# Substitutions in a minibinder against a Myroides DUF7832 protein

The target is a DUF7832 domain-containing protein from Myroides, possibly just one domain of it.

Target sequence: MSKYDDASWHYGGDYPQGLADECAATHIGMFLKWCIEKKLYSQELFEDSEQEIEELLEGELTGAEFLLEVCDEKFVSYDLNEQGNAFAKAYYDEDTAFTAKYNSYLEDYTSVFNQKAHQANQHFDSIYHVADTQENYLLIKTVIDKRYIEWLAYMSE

Starting minibinder: MKLDIRKEYEVLDPDGELVTIKFAVARNPASGKYNLLAMIFDSNGDLLDVDIFPVASPNISDEELDRIFEEYLRSQ

Computed backbone of the complex, before any changes:
């Protein structure tokens, strides 16, 4: 079992003073939500959390809320099927051949929300200050969609 | 390097805006099995969404693609 991320690695480390611990889950949860929307979750996760998956897909939960409530703050290989794990290992993890060519998920996340802040004449404080909203999810979803297509093409050579 | 684009469809969304749906076949690098991708583009050519369908074989006839497309539209 691999562990891709853990909210406690963030709020237990170098973390903005006064910011709620739950804000460490936002970037993790958005990636997990994307995986679930694409049916890249494992059979085990589905069997354990079918109702919460439905709530996520209907917009009753955010990806961060799902991570916190269902996944105990941890994003692990147990959560994803074989396809989902292959993508996460290539894109969510750092220092892979794919991320060397394109970017990692965290680099893309940072870039998207830094650009959004700049376009609004606002300071980008940190990835943990990105609001856990559907609007923000749709911005990063568009990037993940594109990277997924690029990854499949990359693996097809 | 490009995906194997098998067929394209143009449809109107509920707001009357043109979208292009491209079906591509890709191999799952982990299992070696095949998926059909539905890639949805707006009129500017910007990617809106991608959906993934498992398929038994990379050899999908145009008739099968049309049937999958009709089912896909009904599910949207």
């Amino acid at each position: 079992m691999s562990k891709y991320d853990d909210a406690s690695w963030h709020y237990g480390g170098d973390y903005p003073q006064g910011l709620a611990d739950e804000c460490a889950a936002t970037h993790i949860g958005m990636f997990l939500k994307w995986c679930i929307e694409k049916k890249l979750y494992s059979q085990e996760l589905f069997e354990d959390s079918e109702q919460e998956i439905e709530e996520l897909l209907e917009g009753e939960l955010t990806g961060a809320e799902f991570l916190l409530e269902v996944c105990d703050e941890k994003f692990v290989s147990y959560d994803l099927n074989e396809q989902g794990n292959a993508f996460a290992k290539a894109y969510y993890d750092e220092d892979t051949a794919f991320t060397a060519k394109y970017n990692s998920y965290l680099e893309d996340y940072t870039s998207v929300f830094n650009q959004k802040a700049h376009q609004a004449n606002q300071h980008f404080d940190s990835i943990y200050h990105v609001a856990d909203t559907q609007e923000n999810y749709l911005l990063i979803k568009t990037v993940i969609d594109k990277r997924y297509i690029e990854w499949l093409a990359y693996m097809s050579e | 390097m490009k995906l194997d684009i098998r067929k394209e469809y143009e449809v109107l969304d509920p707001d009357g805006e043109l979208v292009t749906i491209k079906f591509a076949v890709a191999r799952n690098p982990a299992s070696g099995k095949y998926n059909l991708l539905a890639m949805i583009f707006d009129s500017n050519g910007d990617l809106l969404d991608v959906d993934i369908f498992p398929v038994a074989s990379p050899n999908i006839s145009d008739e099968e693609l049309d049937r999958i497309f009709e089912e896909y539209l009904r599910s949207q």

Target and binder are modelled together, so every structure and binding outcome here is a prediction rather than a measurement.

## Candidate 1: S31H/L48I

Binder loop residue S31 grazes target E82, while L48, on strand 4, makes a backbone hydrogen bond to target K141. Predicted binding is essentially unchanged, and the starting design remains the incumbent. H31 rests against E82, but binder A30 loses that contact and I48 lacks the hydrogen bond. Gains and losses may cancel.

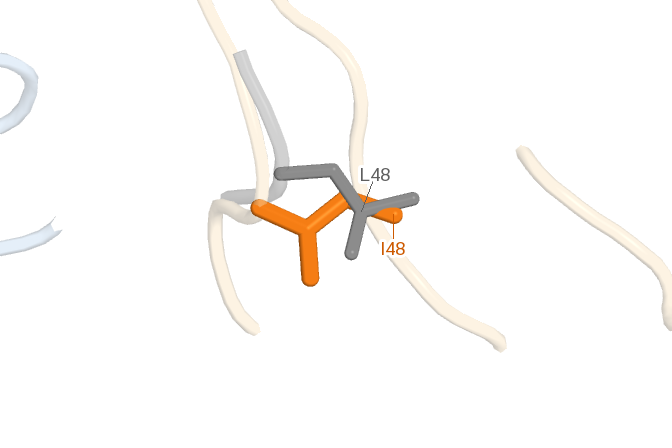
L48I, with no target residue near enough to draw; close-ups show old side chains in gray, new ones in orange and target residues in blue. Only one of the repeated predictions is pictured each time, with dashes for its possible hydrogen bonds; only those that persist from model to model count as bonds in the text.

## Candidate 2: S31G/N35D

Binder S31 lies at the edge of target E82, and N35, on strand 3, brushes target Q83. Predicted binding is much stronger, making this the incumbent. G31 has no lasting target contact, D35 still only brushes Q83, and binder N28 loses its hydrogen bond to Q83. The contacts do not explain the gain, though glycine might ease the loop's turn.

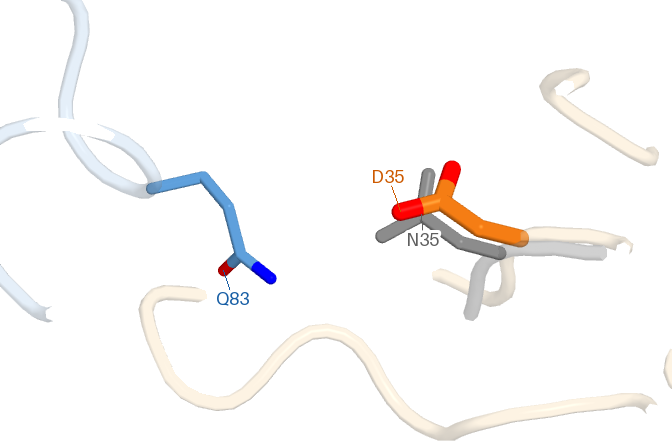
N35D beside target Q83.

## Candidate 3: L48N/V50Y

On binder strand 4, L48 skims target K141 and D145. V50 meets target D145 and I149 and hydrogen-bonds through its backbone to K38. The modelled interface deteriorates, so the incumbent stays. N48 loses touch with the target. Y50 adds contacts with K38 and Y148 and a hydrogen bond to the D145 backbone, but binder L37, M39 and L47 each lose a contact. The bulky ring may hold its neighbours off the target.

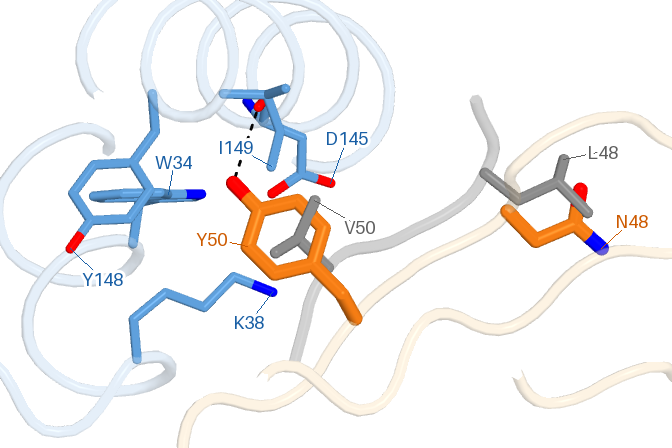
V50Y/L48N with target W34, K38, D145, Y148 and I149.

## Candidate 4: M1R/V50I

Binder M1 touches target A153 and E157, and V50 sits against target D145 and I149. The pair is predicted to improve binding and is carried forward. R1 keeps only E157, whose charge it complements, though no salt bridge appears. I50 retains the backbone bond to target K38 and also reaches Y148, suggesting that its extra carbon fills useful space.

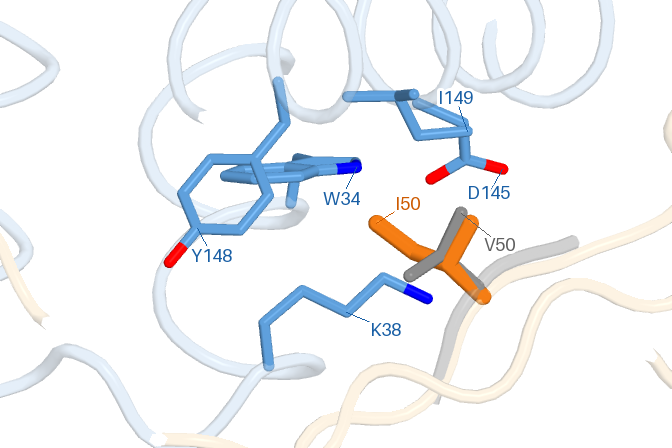
V50I with target W34, K38, D145, Y148 and I149.

## Candidate 5: P29L/A30K/I50V

In the binder's loop, P29 lies against target W151, L152 and M155, and A30 against E82. Binder I50 spans target D145, Y148 and I149. Predicted binding is weaker, and the substitutions are dropped. L29 trades the hydrophobic patch for E82 and a backbone hydrogen bond to Q83, K30 only grazes E82, and V50 falls short of Y148. Lost nonpolar packing is a plausible cause.

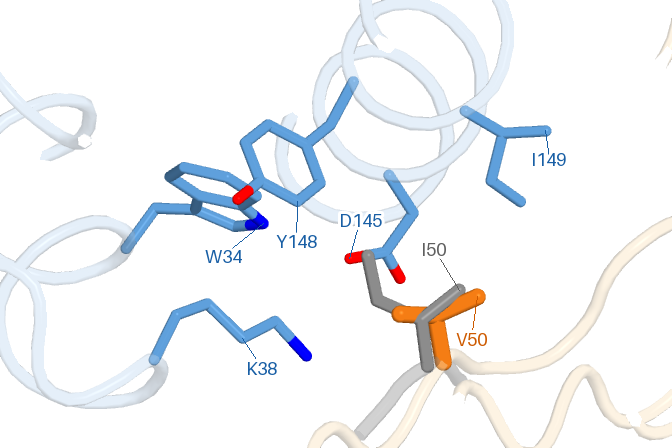
I50V with target W34, K38, D145, Y148 and I149.

## Candidate 6: I50V/P58A

Binder I50 contacts target D145, Y148 and I149, whereas loop residue P58 has no regular target partner. The predicted effect is negative, leaving the incumbent in place. V50 again gives up Y148, and A58 makes no contact. This supports isoleucine at 50, although removing the proline could also affect the fold.

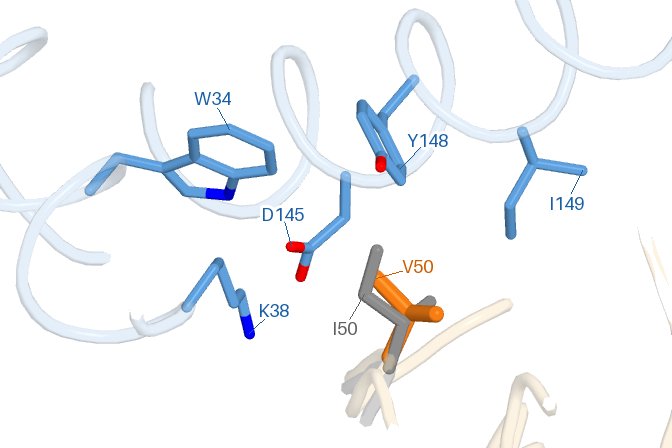
I50V amid target W34, K38, D145, Y148 and I149.

## Candidate 7: M39F/L48V

M39, on binder strand 3, leans on target I149, and L48 skims target K141 and D145. The modelled interface deteriorates sharply, and the candidate is discarded. Both new residues keep their partners, but binder L3 loses target L152 and A153, and binder A26 loses L152. The rigid phenyl ring may crowd L3 off this helix.

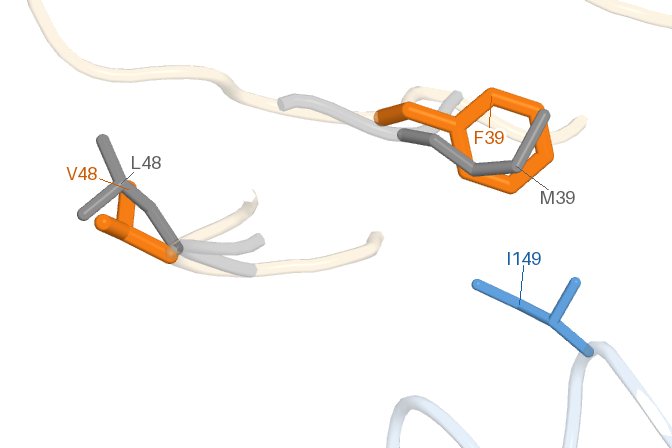
L48V/M39F with target I149.

## Candidate 8: N28Q/L37I

N28, on binder strand 2, touches and hydrogen-bonds to target Q83. L37, on strand 3, only grazes target I149 and L152. Predicted binding is stronger, and this becomes the incumbent. Q28 keeps the Q83 contact without the hydrogen bond, while I37 settles against L152. Isoleucine suits strands and may fit better here, though the two effects cannot be separated.

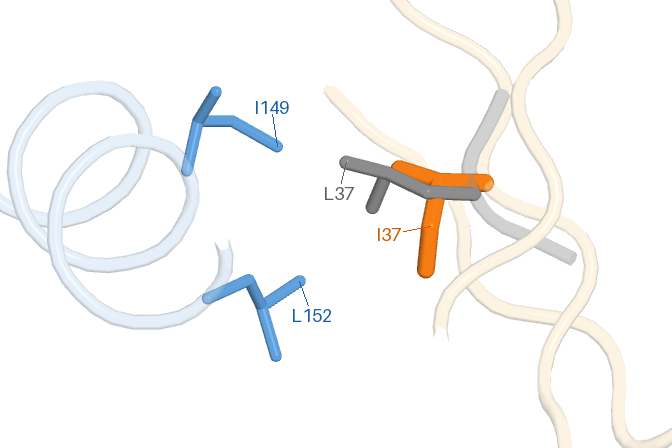
L37I with target I149 and L152.

## Candidate 9: L3M/D49S

Binder loop residue L3 covers target I149, L152 and A153. D49, on strand 4, forms salt bridges with target K38 and K141 despite the like charge of nearby D145. The pair is predicted to impair binding and is not kept. M3 holds only I149, and neutral S49 merely brushes K141 and D145. Reduced packing and lost charge pairing could both contribute.

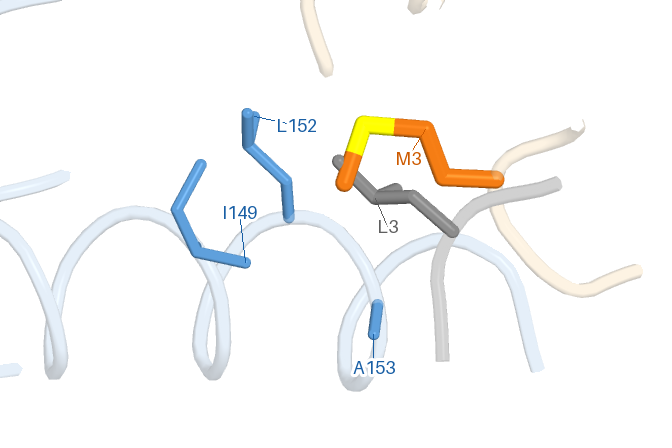
L3M with target I149, L152 and A153.

## Candidate 10: L3A/M39W/L48S

Binder L3 and M39 share target I149, with L3 also reaching L152 and A153. Binder L48 skirts target K141, T142 and D145. Predicted binding is far weaker, so the incumbent stands. A3 and S48 lose the target, W39 keeps I149, and binder R1, I37 and L47 shed contacts. A new hydrogen bond from binder D35 to target Y148 apparently cannot offset the disrupted packing.

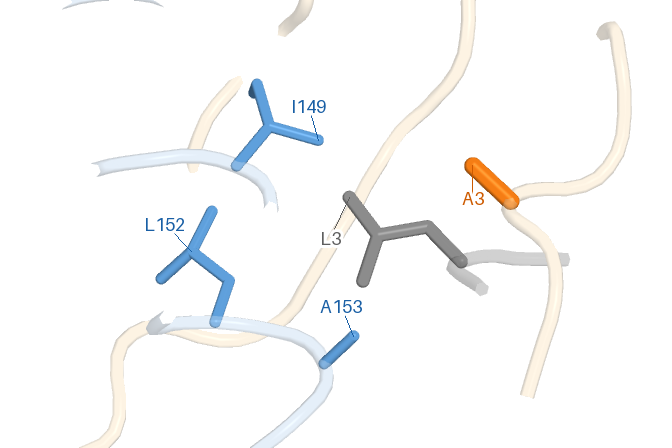
L3A with target I149, L152 and A153.

## Candidate 11: L3M/M39I

Binder L3 rests on target I149, L152 and A153, and M39 on I149. The predicted effect is negative, and neither substitution is retained. I39 still meets I149, but M3 misses A153 and binder R1 leaves target E157. Both replacements are hydrophobic, so shape probably matters as well as polarity.

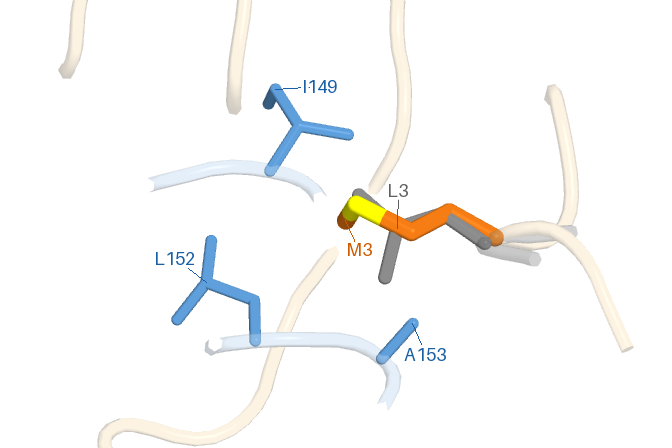
L3M beside target I149, L152 and A153.

## Candidate 12: P29I/L47G/I50P

Binder P29 contacts target W151, L152 and M155, and loop residue L47 contacts D145 and K146. Binder I50 supplies packing and the backbone bond to target K38. The modelled interface deteriorates severely, and the incumbent stays. The complex is too uncertain to assign contacts. Proline lacks an amide hydrogen and may distort strand 4, while glycine removes the side chain at 47.

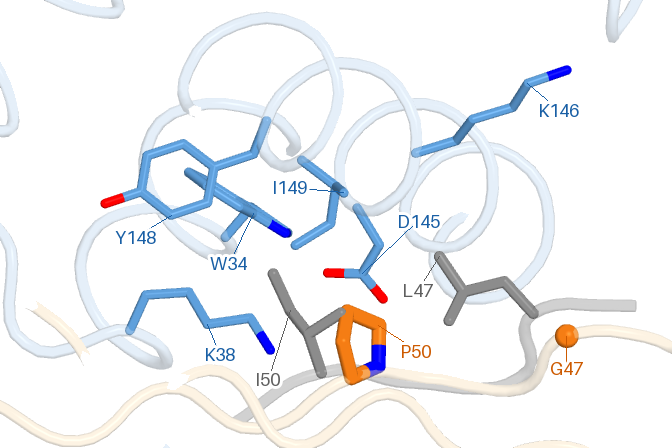
I50P/L47G with target W34, K38, D145, K146, Y148 and I149.

## Candidate 13: M39F/L48F

Binder M39 sits against target I149, with L48 on the fringe of K141, T142 and D145. Predicted binding is much weaker, and the pair is dropped. F39 keeps I149 and F48 stays peripheral, but binder L3 loses I149, L152 and A153. L3 also suffers with M39F in candidate 7, which points to crowding by the ring.

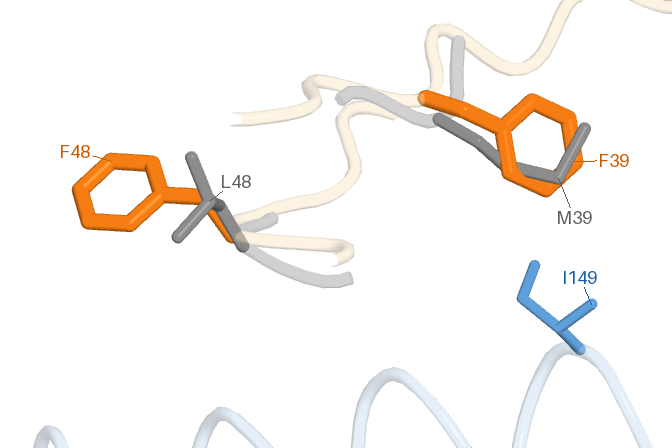
L48F/M39F with target I149.

## Candidate 14: A26E/D49A/I52N

A26, on binder strand 2, grazes target L152. On strand 4, D49 pairs with target K38 and K141, and I52 lies against K38 and Y148. The set is predicted to impair binding greatly and is discarded. E26 just reaches target S156, A49 forms no salt bridges, and N52 swaps its packing for a hydrogen bond to the K38 backbone. Those losses, or a charge near the hydrophobic patch, could be responsible.

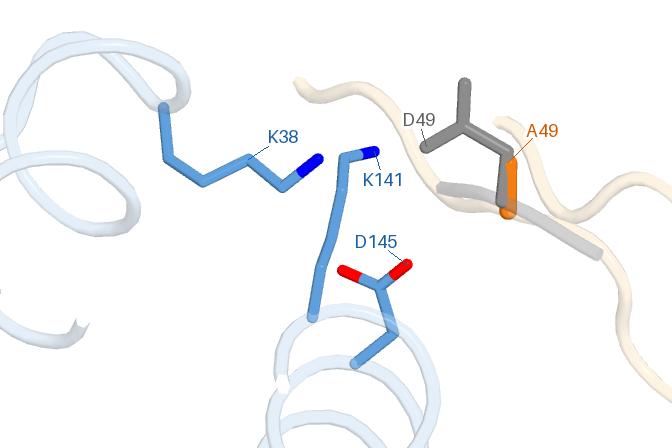
D49A with target K38, K141 and D145.

## Candidate 15: R1F/R27N

Binder R1 touches target E157, and R27, on strand 2, brushes target L152. The modelled interface deteriorates, so the incumbent is kept. F1 moves to target I149, while N27 still brushes L152. Removing both positive charges may be unfavorable against this acidic target.

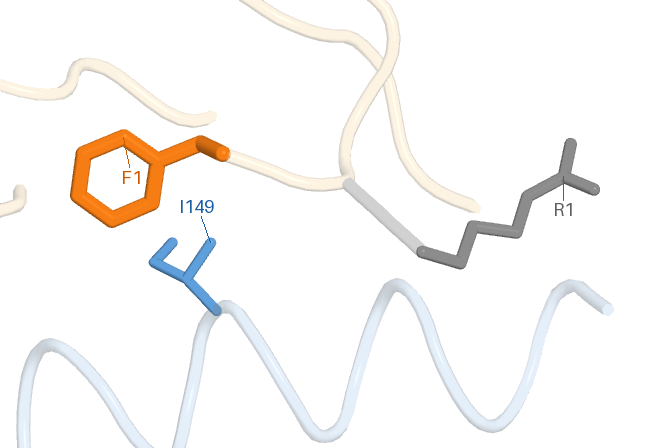
R1F with target I149, the old binder overlaid on the new pose.

## Candidate 16: I5V/Y34W/F53L

Binder I5 lies in a loop, Y34 on strand 3 and F53 on strand 4, none in sustained contact with the target. The predicted effect is positive, and the candidate becomes the incumbent. The replacements make no lasting target contacts either, leaving the gain unexplained. A change in the binder's internal packing is one possibility.

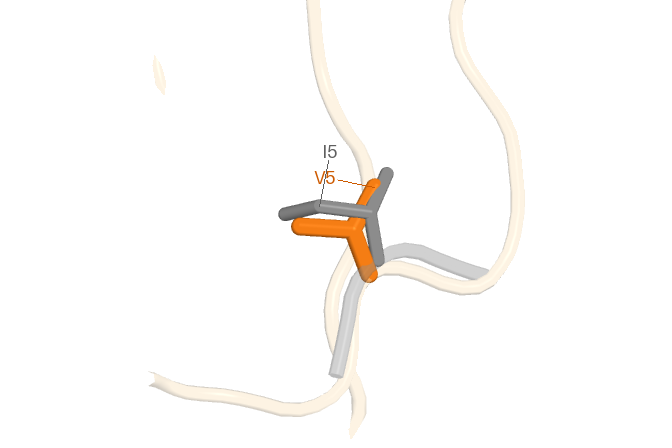
I5V, with no target residue near enough to draw.

## Candidate 17: L3V/I37V

Binder L3 spans target I149, L152 and A153, and I37 also meets L152. Predicted binding is weaker, and the incumbent stands. V3 loses L152 and V37 only grazes it, although binder A26 gains that contact. The shorter side chains probably leave L152 less well covered.

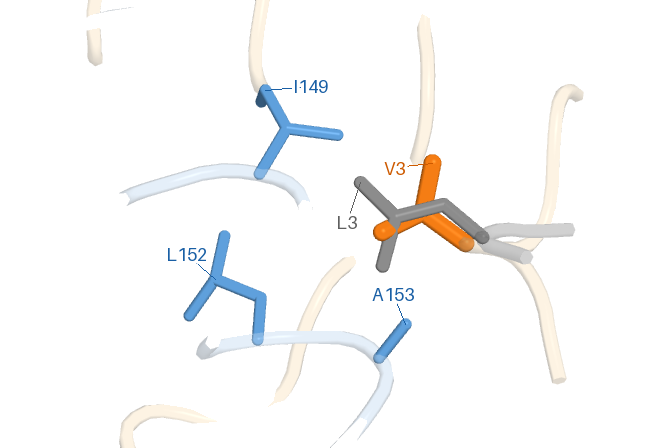
L3V with target I149, L152 and A153.

## The final design

Candidate 16 is the overall best, carrying M1R, I5V, N28Q, S31G, Y34W, N35D, L37I, V50I and F53L. Its interface is modelled with confidence, and its predicted binding is much stronger than the starting design's.

Final sequence: RKLDVRKEYEVLDPDGELVTIKFAVARQPAGGKWDLIAMIFDSNGDLLDIDILPVASPNISDEELDRIFEEYLRSQ

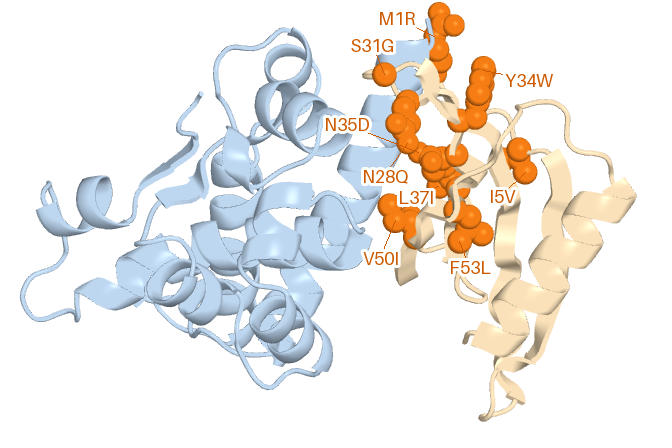
The final complex, with the target pale blue, the binder pale orange and side chains that differ from the start as orange spheres.

## What this target wants from a binder

The predictions favor closely fitted nonpolar side chains along the target helix bearing Y148, I149, W151, L152, A153 and M155. On the binder, that means leucine at 3, proline at 29, methionine at 39 and isoleucine at 37, 50 and 52. Position 50 also provides a backbone hydrogen bond to target K38.

Around this core, the models favor binder D49 between target K38 and K141, L47 against D145 and K146, R1 near E157, and Q28 and A30 beside Q83 and E82. Binder G31/D35 and V5/W34/L53 are worth retaining as sets, although contacts do not explain their predicted benefit.

The predictions argue against aromatic rings at binder position 39, shorter or more flexible residues at 3, valine, tyrosine or proline at 50, and removing the charge at 49. Because every substitution is tested alongside others, these preferences are inferences, firmest where a pattern recurs.